# Binding a leucine-rich repeat protein from Chryseobacterium

How can a small protein cover a surface where aromatic and aliphatic side chains sit among charges and backbone groups that need hydrogen bonds? This site on a Chryseobacterium leucine-rich repeat domain-containing protein poses that problem for a 63-residue minibinder. All structures and binding effects here are computed predictions, not laboratory measurements.

Target: MTDFIKKLEKEFDTQIIRSKEHIWENYYDVDEDGNVKTLYLNEVDLKDIDVLLPIADSLVKLALPYCNVKMLRPLNAFSRLETLDLTGNKLPEKSFRYLGDLKSLRNLDLGATGLKDTSLLDDLINLEILYISCNPYLEVNGLNI

Starting binder: MKRKYIIVLDRPLSEVVEEVVKGDEELPDLPKEVEGRRSDSVVFEILEKYEEEHPGLIDRVLN

Predicted structure:
Amino acid sequence: MTDFIKKLEKEFDTQIIRSKEHIWENYYDVDEDGNVKTLYLNEVDLKDIDVLLPIADSLVKLALPYCNVKMLRPLNAFSRLETLDLTGNKLPEKSFRYLGDLKSLRNLDLGATGLKDTSLLDDLINLEILYISCNPYLEVNGLNI
Amino acid sequence: MKRKYIIVLDRPLSEVVEEVVKGDEELPDLPKEVEGRRSDSVVFEILEKYEEEHPGLIDRVLN
Repeated sequence: MTDFIKKLEKEFDTQIIRSKEHIWENYYDVDEDGNVKTLYLNEVDLKDIDVLLPIADSLVKLALPYCNVKMLRPLNAFSRLETLDLTGNKLPEKSFRYLGDLKSLRNLDLGATGLKDTSLLDDLINLEILYISCNPYLEVNGLNI
Repeated sequence: MKRKYIIVLDRPLSEVVEEVVKGDEELPDLPKEVEGRRSDSVVFEILEKYEEEHPGLIDRVLN
């Protein structure tokens, strides 16, 4: 098992259960080599996504709904990420510009994040589904979906 | 397949699902699966599973 998941459990005082399917618990899954490919944390006070850098290069699915993420930084380390859920994390506008680093992204959930301008997402050419509900000041501009 | 979706609601998708299927005898478990504070992306994944047995469900929810 990965020692990094145990460190997260200790740091955030939560259980993170191994599961191949979505469940209504914090959970993770691993690839064929035992590297973390899926992480789902709900309402964990994470604050800073950079705590996840040790597993960034293997992650395919990352869901952090309501995790008090204050900002994003360059995300190029998440080179395999296909699904990102940041629902309920109030983000400054500059943070949305870093999402363009996620060249593999297919599914993006920015519900209730304070997104104001969808043109910031134009670089996500592989995007198949975008969820942007509950953003009261949002203007939809320039999306090529 | 190049089907792409944009989900843009002024309230959570879970609330819309719950209202649309309230009392539906063919979907008795769906309201419980989406209750609570759920990301729209998770709710949509659940809808896709139900769509296999209930064609037209996603259209009902999204109008």

Mutations are always in the binder, and each mutant is compared with the incumbent, the best design so far.

## Around the target's Trp24

What comes of leucine in place of Glu33, phenylalanine in place of Arg38 and lysine in place of Glu45? Glu33 grazes target Trp24, Arg38 rests against it, and Glu45 forms a salt bridge with target Lys61.

Prediction: The mutant comes out far behind, with no reliable pose. Repulsion from Lys61 may contribute, but the mutations cannot be separated.

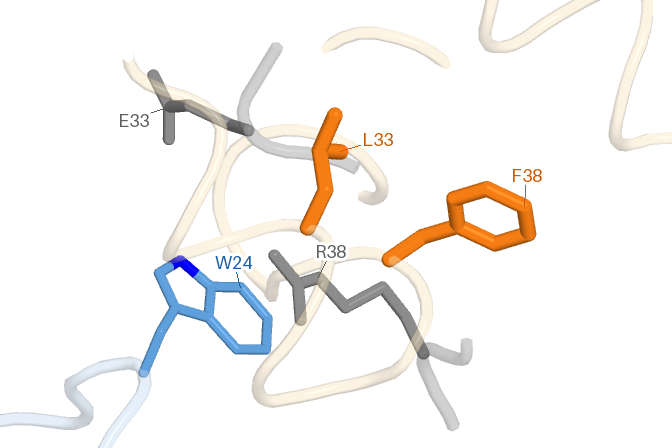
Phenylalanine in place of Arg38 and leucine in place of Glu33, overlaid on the earlier pose by target Trp24, with old side chains gray, new ones orange and target residues blue. Each close-up shows one of several predicted models, with close polar atoms joined by dashes; only those that persist from model to model count as bonds in the text.

What about asparagine in place of Val8, lysine in place of Arg38 and glycine in place of Val42? Loop residues Val8 and Arg38 touch target Ile132 and Trp24 respectively, and helical Val42 meets target His22 and Trp24.

Prediction: The calculation favors this mutant, which becomes the incumbent. Gly42 only brushes those rings, while binder Glu45 reaches His22 and binder Lys49 pairs with target Glu21. Less bulk may let the helix settle, though no mutation earns sole credit.

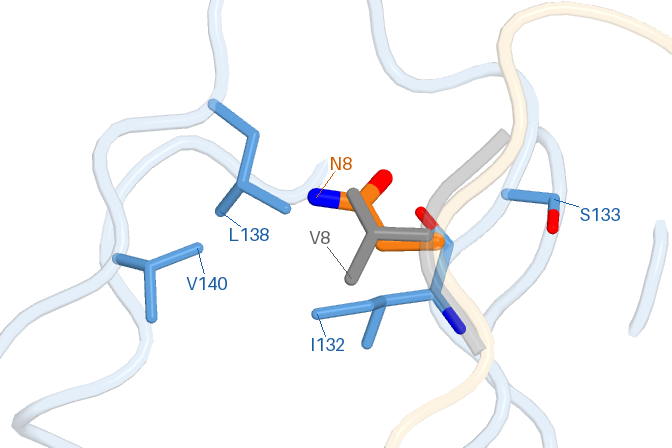
Asparagine in place of Val8, near target Ile132 and Ser133.

## The strand and its neighboring loop

How do phenylalanine in place of Tyr5, glycine in place of Asn8 and proline in place of Lys38 fare? The old residues touch target Ile129, Ile132 and Trp24 respectively.

Prediction: The mutant underperforms in silico. Gly8 scarcely reaches Ile132, and binder Ile7 loses its backbone hydrogen bond to target Ser133. Altered loop flexibility could be responsible.

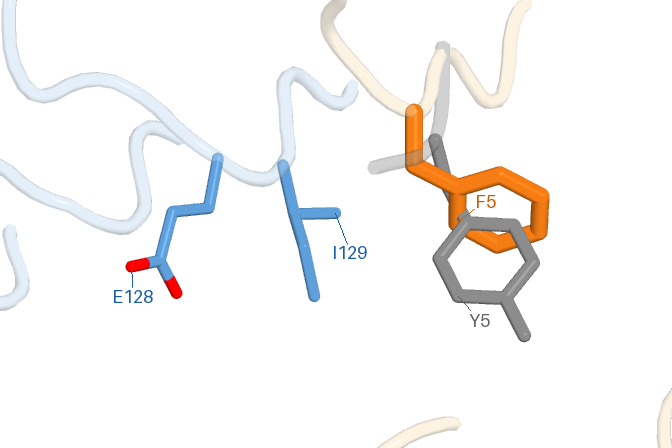
Phenylalanine in place of Tyr5, beside target Glu128 and Ile129.

## The third helix and the loops

What does leucine in place of Ser41 do? This helical serine hydrogen-bonds to target Asp85 and Asp109.

Prediction: The effect is strongly negative. The pose shifts, putting Leu41 against target Trp24, Asn42, Pro65 and Tyr66. A bulky hydrocarbon probably suits the aspartates poorly.

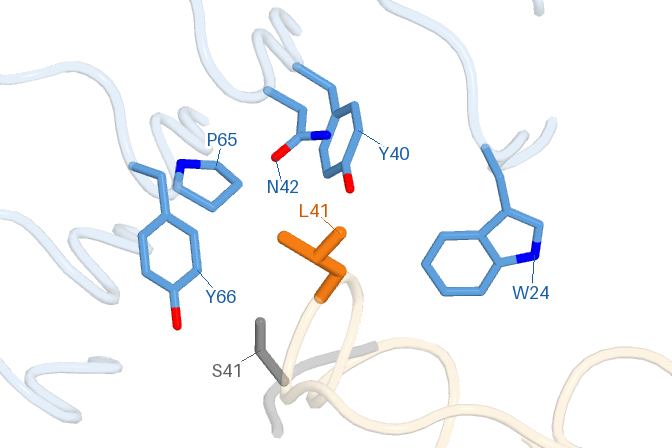
Leucine in place of Ser41, near target Trp24 and Tyr66, with the old binder overlaid on the new pose.

And methionine in place of Glu45, which touches target His22 and pairs with target Lys61?

Prediction: The mutation is expected to diminish binding. Met45 keeps the His22 contact without the salt bridge, suggesting that a nonpolar side chain serves less well here.

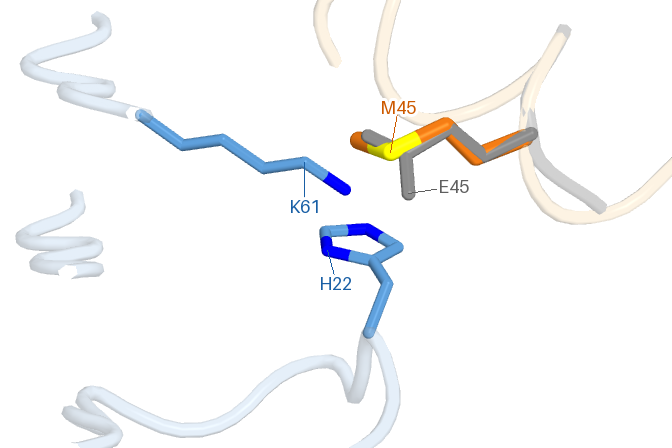
Methionine in place of Glu45, with target His22 and Lys61.

What follows from leucine in place of Lys4, proline in place of Arg37 and glutamate in place of Asp40? Lys4 touches target Ile145, Arg37 pairs with target Glu43, and Asp40 hydrogen-bonds to target Ser133.

Prediction: The calculation strongly disfavors this mutant. Leu4 gains hydrophobic contacts, but the Glu43 and Ser133 interactions vanish, perhaps outweighing that gain.

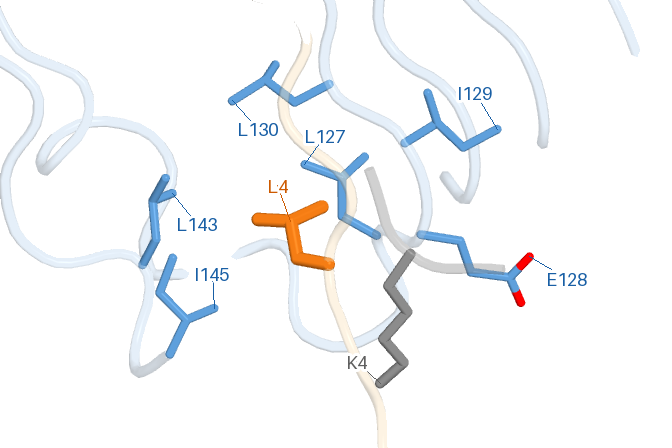
Leucine in place of Lys4, among target Leu127, Ile129, Leu143 and Ile145.

What of methionine in place of Leu9, serine in place of Pro12 and histidine in place of Lys38? In these loops, Leu9's backbone bonds to target Ser133 and Cys134, Pro12 skims Cys134, and Lys38 touches target Trp24.

Prediction: The mutant falls far behind. Met9 and His38 preserve their contacts while Ser12 has no lasting one, which hardly explains so large a drop.

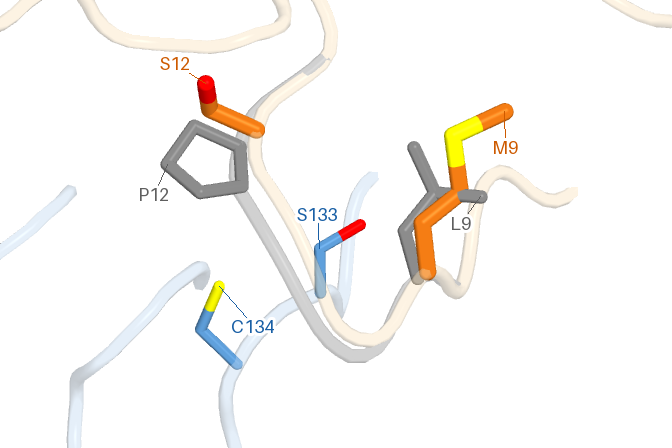
Methionine in place of Leu9 and serine in place of Pro12, with target Ser133 and Cys134.

How about aspartate in place of Lys4, alanine in place of Ser41 and glutamate in place of Ile46? Lys4 meets target Ile145, Ser41 bonds to the target aspartates, and Ile46 lies against target His22 and Trp24.

Prediction: The effect is sharply negative, and no dependable pose emerges. Removing the hydroxyl and bringing acids to nonpolar surfaces could both be costly.

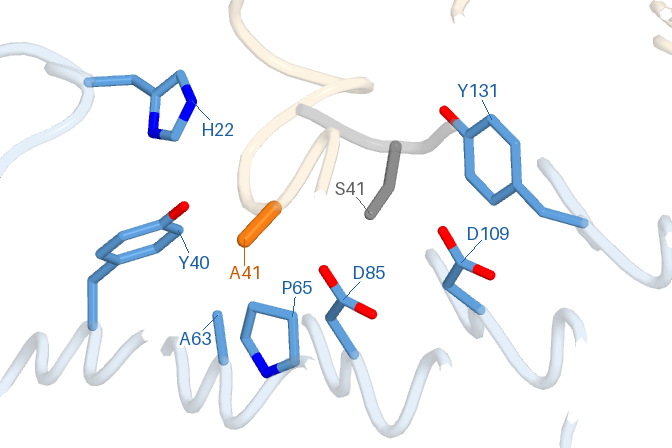
Alanine in place of Ser41, overlaid on the earlier pose near target Asp85 and Asp109.

What happens with aspartate in place of Asn8, phenylalanine in place of Glu33 and serine in place of Phe44? Asn8 touches target Ile132, Glu33 has a backbone hydrogen bond with target Trp24, and Phe44 covers target Ile129 and Tyr131.

Prediction: The mutant greatly underperforms in silico, and its placement is uncertain. Lost aromatic packing is one possible cause.

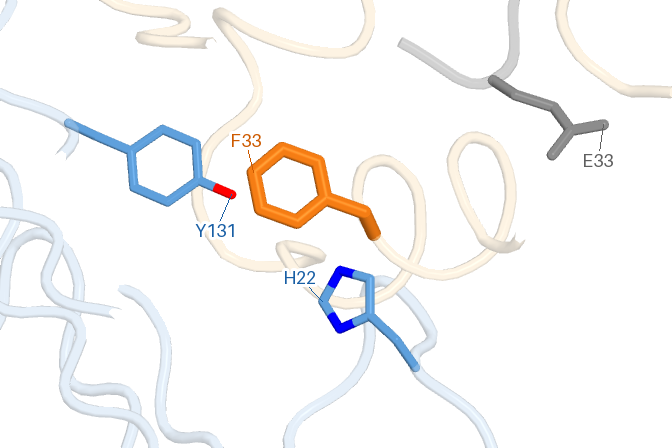
Phenylalanine in place of Glu33, overlaid on the earlier pose with target His22 and Tyr131.

What results from lysine in place of Arg3, glutamate in place of Ser41 and arginine in place of Glu45? Arg3 brushes target Glu128, Ser41 bonds to target Asp85 and Asp109, and Glu45 pairs with target Lys61.

Prediction: The mutant comes out about level, and the incumbent stays. Glu41 keeps the backbone bond to Asp109 but sits near the like-charged Asp85, and the salt bridges to target Lys61 and Glu21 disappear. The contacts leave this tolerance unexplained.

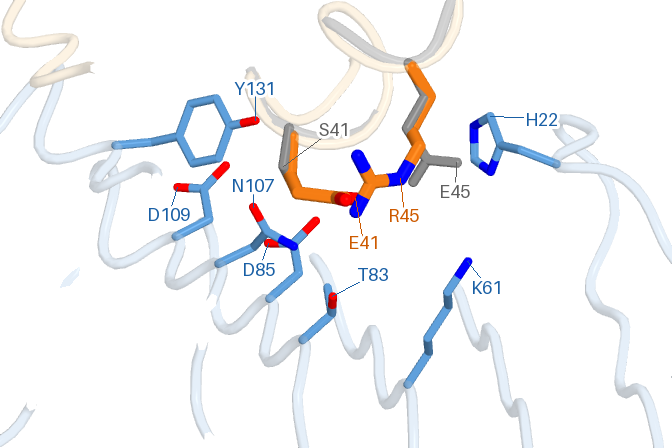
Glutamate in place of Ser41 and arginine in place of Glu45, with target Lys61, Asp85 and Asp109.

## Along the target's edge strand

What does arginine in place of Tyr5 bring? This strand residue touches target Ile129 and bonds backbone to backbone with target Glu128 and Leu130.

Prediction: The mutation is expected to boost binding, and the mutant becomes the incumbent. Arg5 keeps those contacts, while binder Lys4 shifts to target Leu127, binder Arg37 gains target Trp24, and binder Lys38 gains target Tyr66. Positive charge near Glu128 may help, although Arg5 shows no salt bridge.

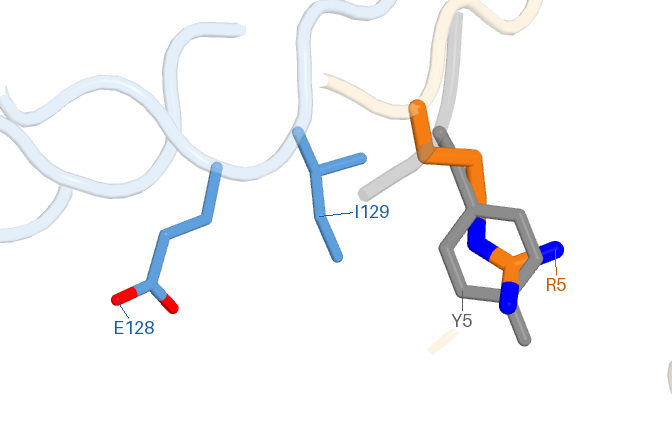
Arginine in place of Tyr5, beside target Glu128 and Ile129.

And tyrosine in place of Phe44, which reaches from the third helix to target Ile129 and Tyr131?

Prediction: The effect is roughly neutral, so Phe44 stays. Tyrosine keeps both contacts, suggesting that either ring serves.

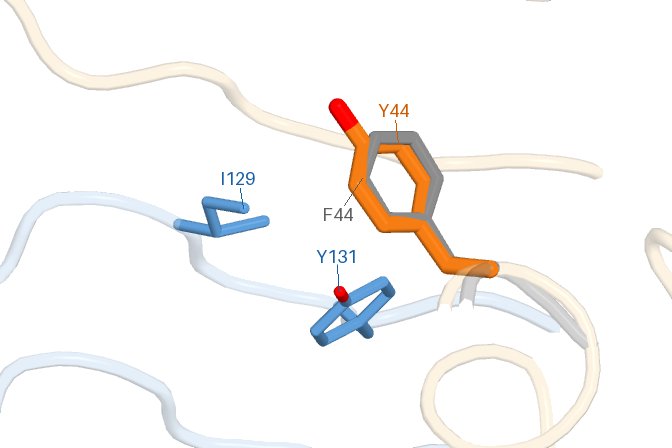
Tyrosine in place of Phe44, with target Ile129 and Tyr131.

How does serine in place of Leu9 fare, where the loop backbone bonds to target Ser133 and Cys134?

Prediction: The calculation heavily disfavors it. Those bonds survive, but binder Ser41 loses its side-chain bonds to the target aspartates. Leucine may support the binder's shape and thereby position distant contacts.

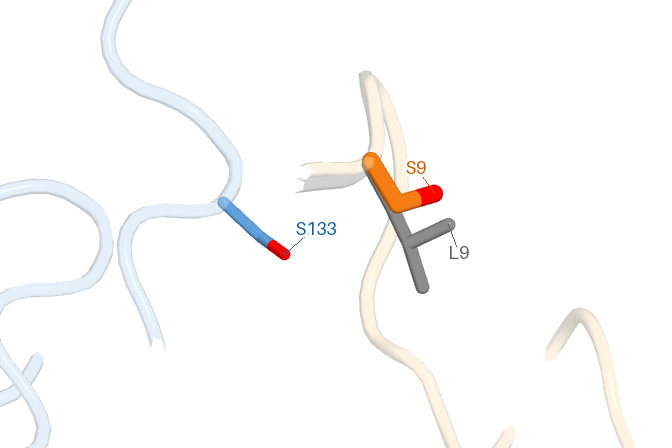
Serine in place of Leu9, beside target Ser133.

## The second and third helices

What about asparagine in place of Glu33, the second-helix residue sharing a backbone hydrogen bond with target Trp24?

Prediction: This mutant comes out behind. Asn33 makes no persistent target contact, and binder Arg37 leaves Trp24 for target Glu43. Glutamate may help seat this segment.

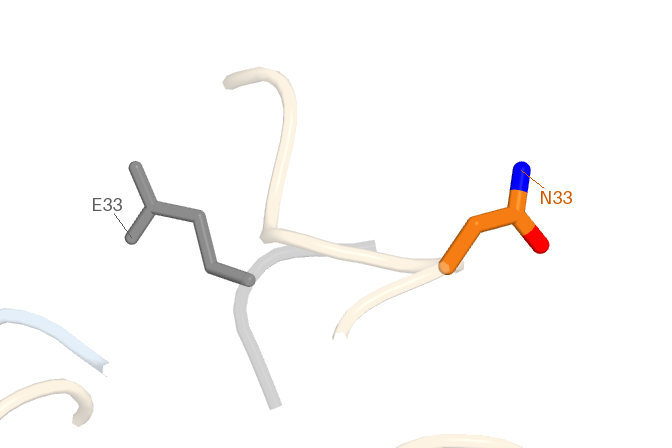
Asparagine in place of Glu33, with the old binder overlaid on the new pose.

What comes of valine in place of Phe44, whose ring spans target Ile129 and Tyr131?

Prediction: The effect is negative. Val44 touches only Tyr131, probably being too short to cover Ile129 as well.

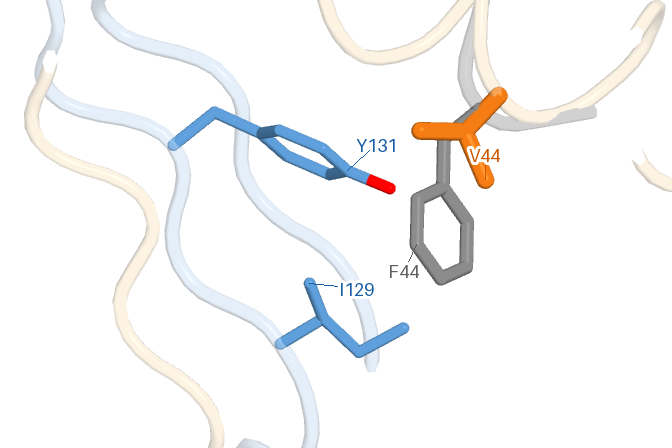
Valine in place of Phe44, with target Ile129 and Tyr131.

And asparagine in place of Gly42, which lightly brushes target His22 and Trp24?

Prediction: Modelled binding diminishes greatly. Asn42 contacts both rings and hydrogen-bonds to target Tyr40, but binder Glu33, Asp40 and Ser41 lose bonds to target Trp24, Asp109 and Asp85 respectively. The added bulk seems to displace the helix.

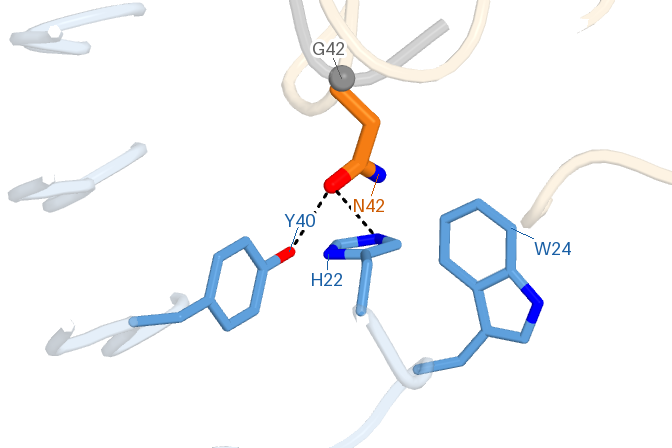
Asparagine in place of Gly42, among target His22, Trp24 and Tyr40.

## The amino-terminal loop

What does isoleucine in place of Lys4 do, where lysine rests on target Leu127?

Prediction: The calculation has no clear preference, and Lys4 stays. Ile4 adds contacts with target Ile129 and Leu143, apparently without net benefit.

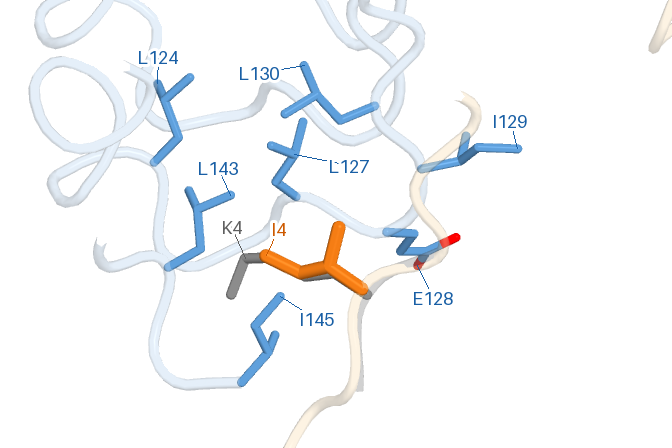
Isoleucine in place of Lys4, near target Leu127, Ile129 and Leu143.

## The whole interface

The best design carries arginine in place of Tyr5, asparagine in place of Val8, lysine in place of Arg38 and glycine in place of Val42. It comes out far ahead of the start in the prediction, with a confidently modelled interface.

Final binder: MKRKRIINLDRPLSEVVEEVVKGDEELPDLPKEVEGRKSDSGVFEILEKYEEEHPGLIDRVLN

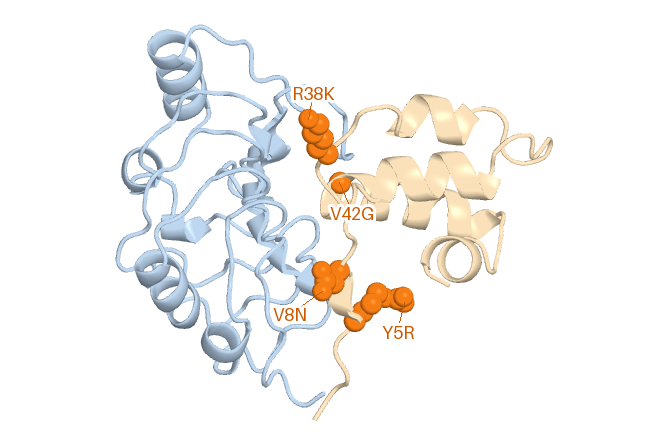
The final complex, with the target pale blue, the binder pale orange and side chains that differ from the start as orange spheres.

The predictions favor a binder whose backbone at positions 5, 7 and 9 pairs with the target from Glu128 to Cys134, with arginine at 5 and leucine at 9. In the third helix, they favor Asp40 and Ser41 hydrogen-bonding around target Ser133, Asp85 and Asp109, glycine at 42, and an aromatic ring at 44. Binder Glu33 and Ile46 engage target Trp24. Glutamate is preferred to methionine at 45, though one combined mutant tolerates losing its salt bridge.

The calculations argue against leucine at 41, added bulk at 42, and smaller side chains at 9, 33 or 44. Extra contacts tend not to pay when they cost established hydrogen bonds.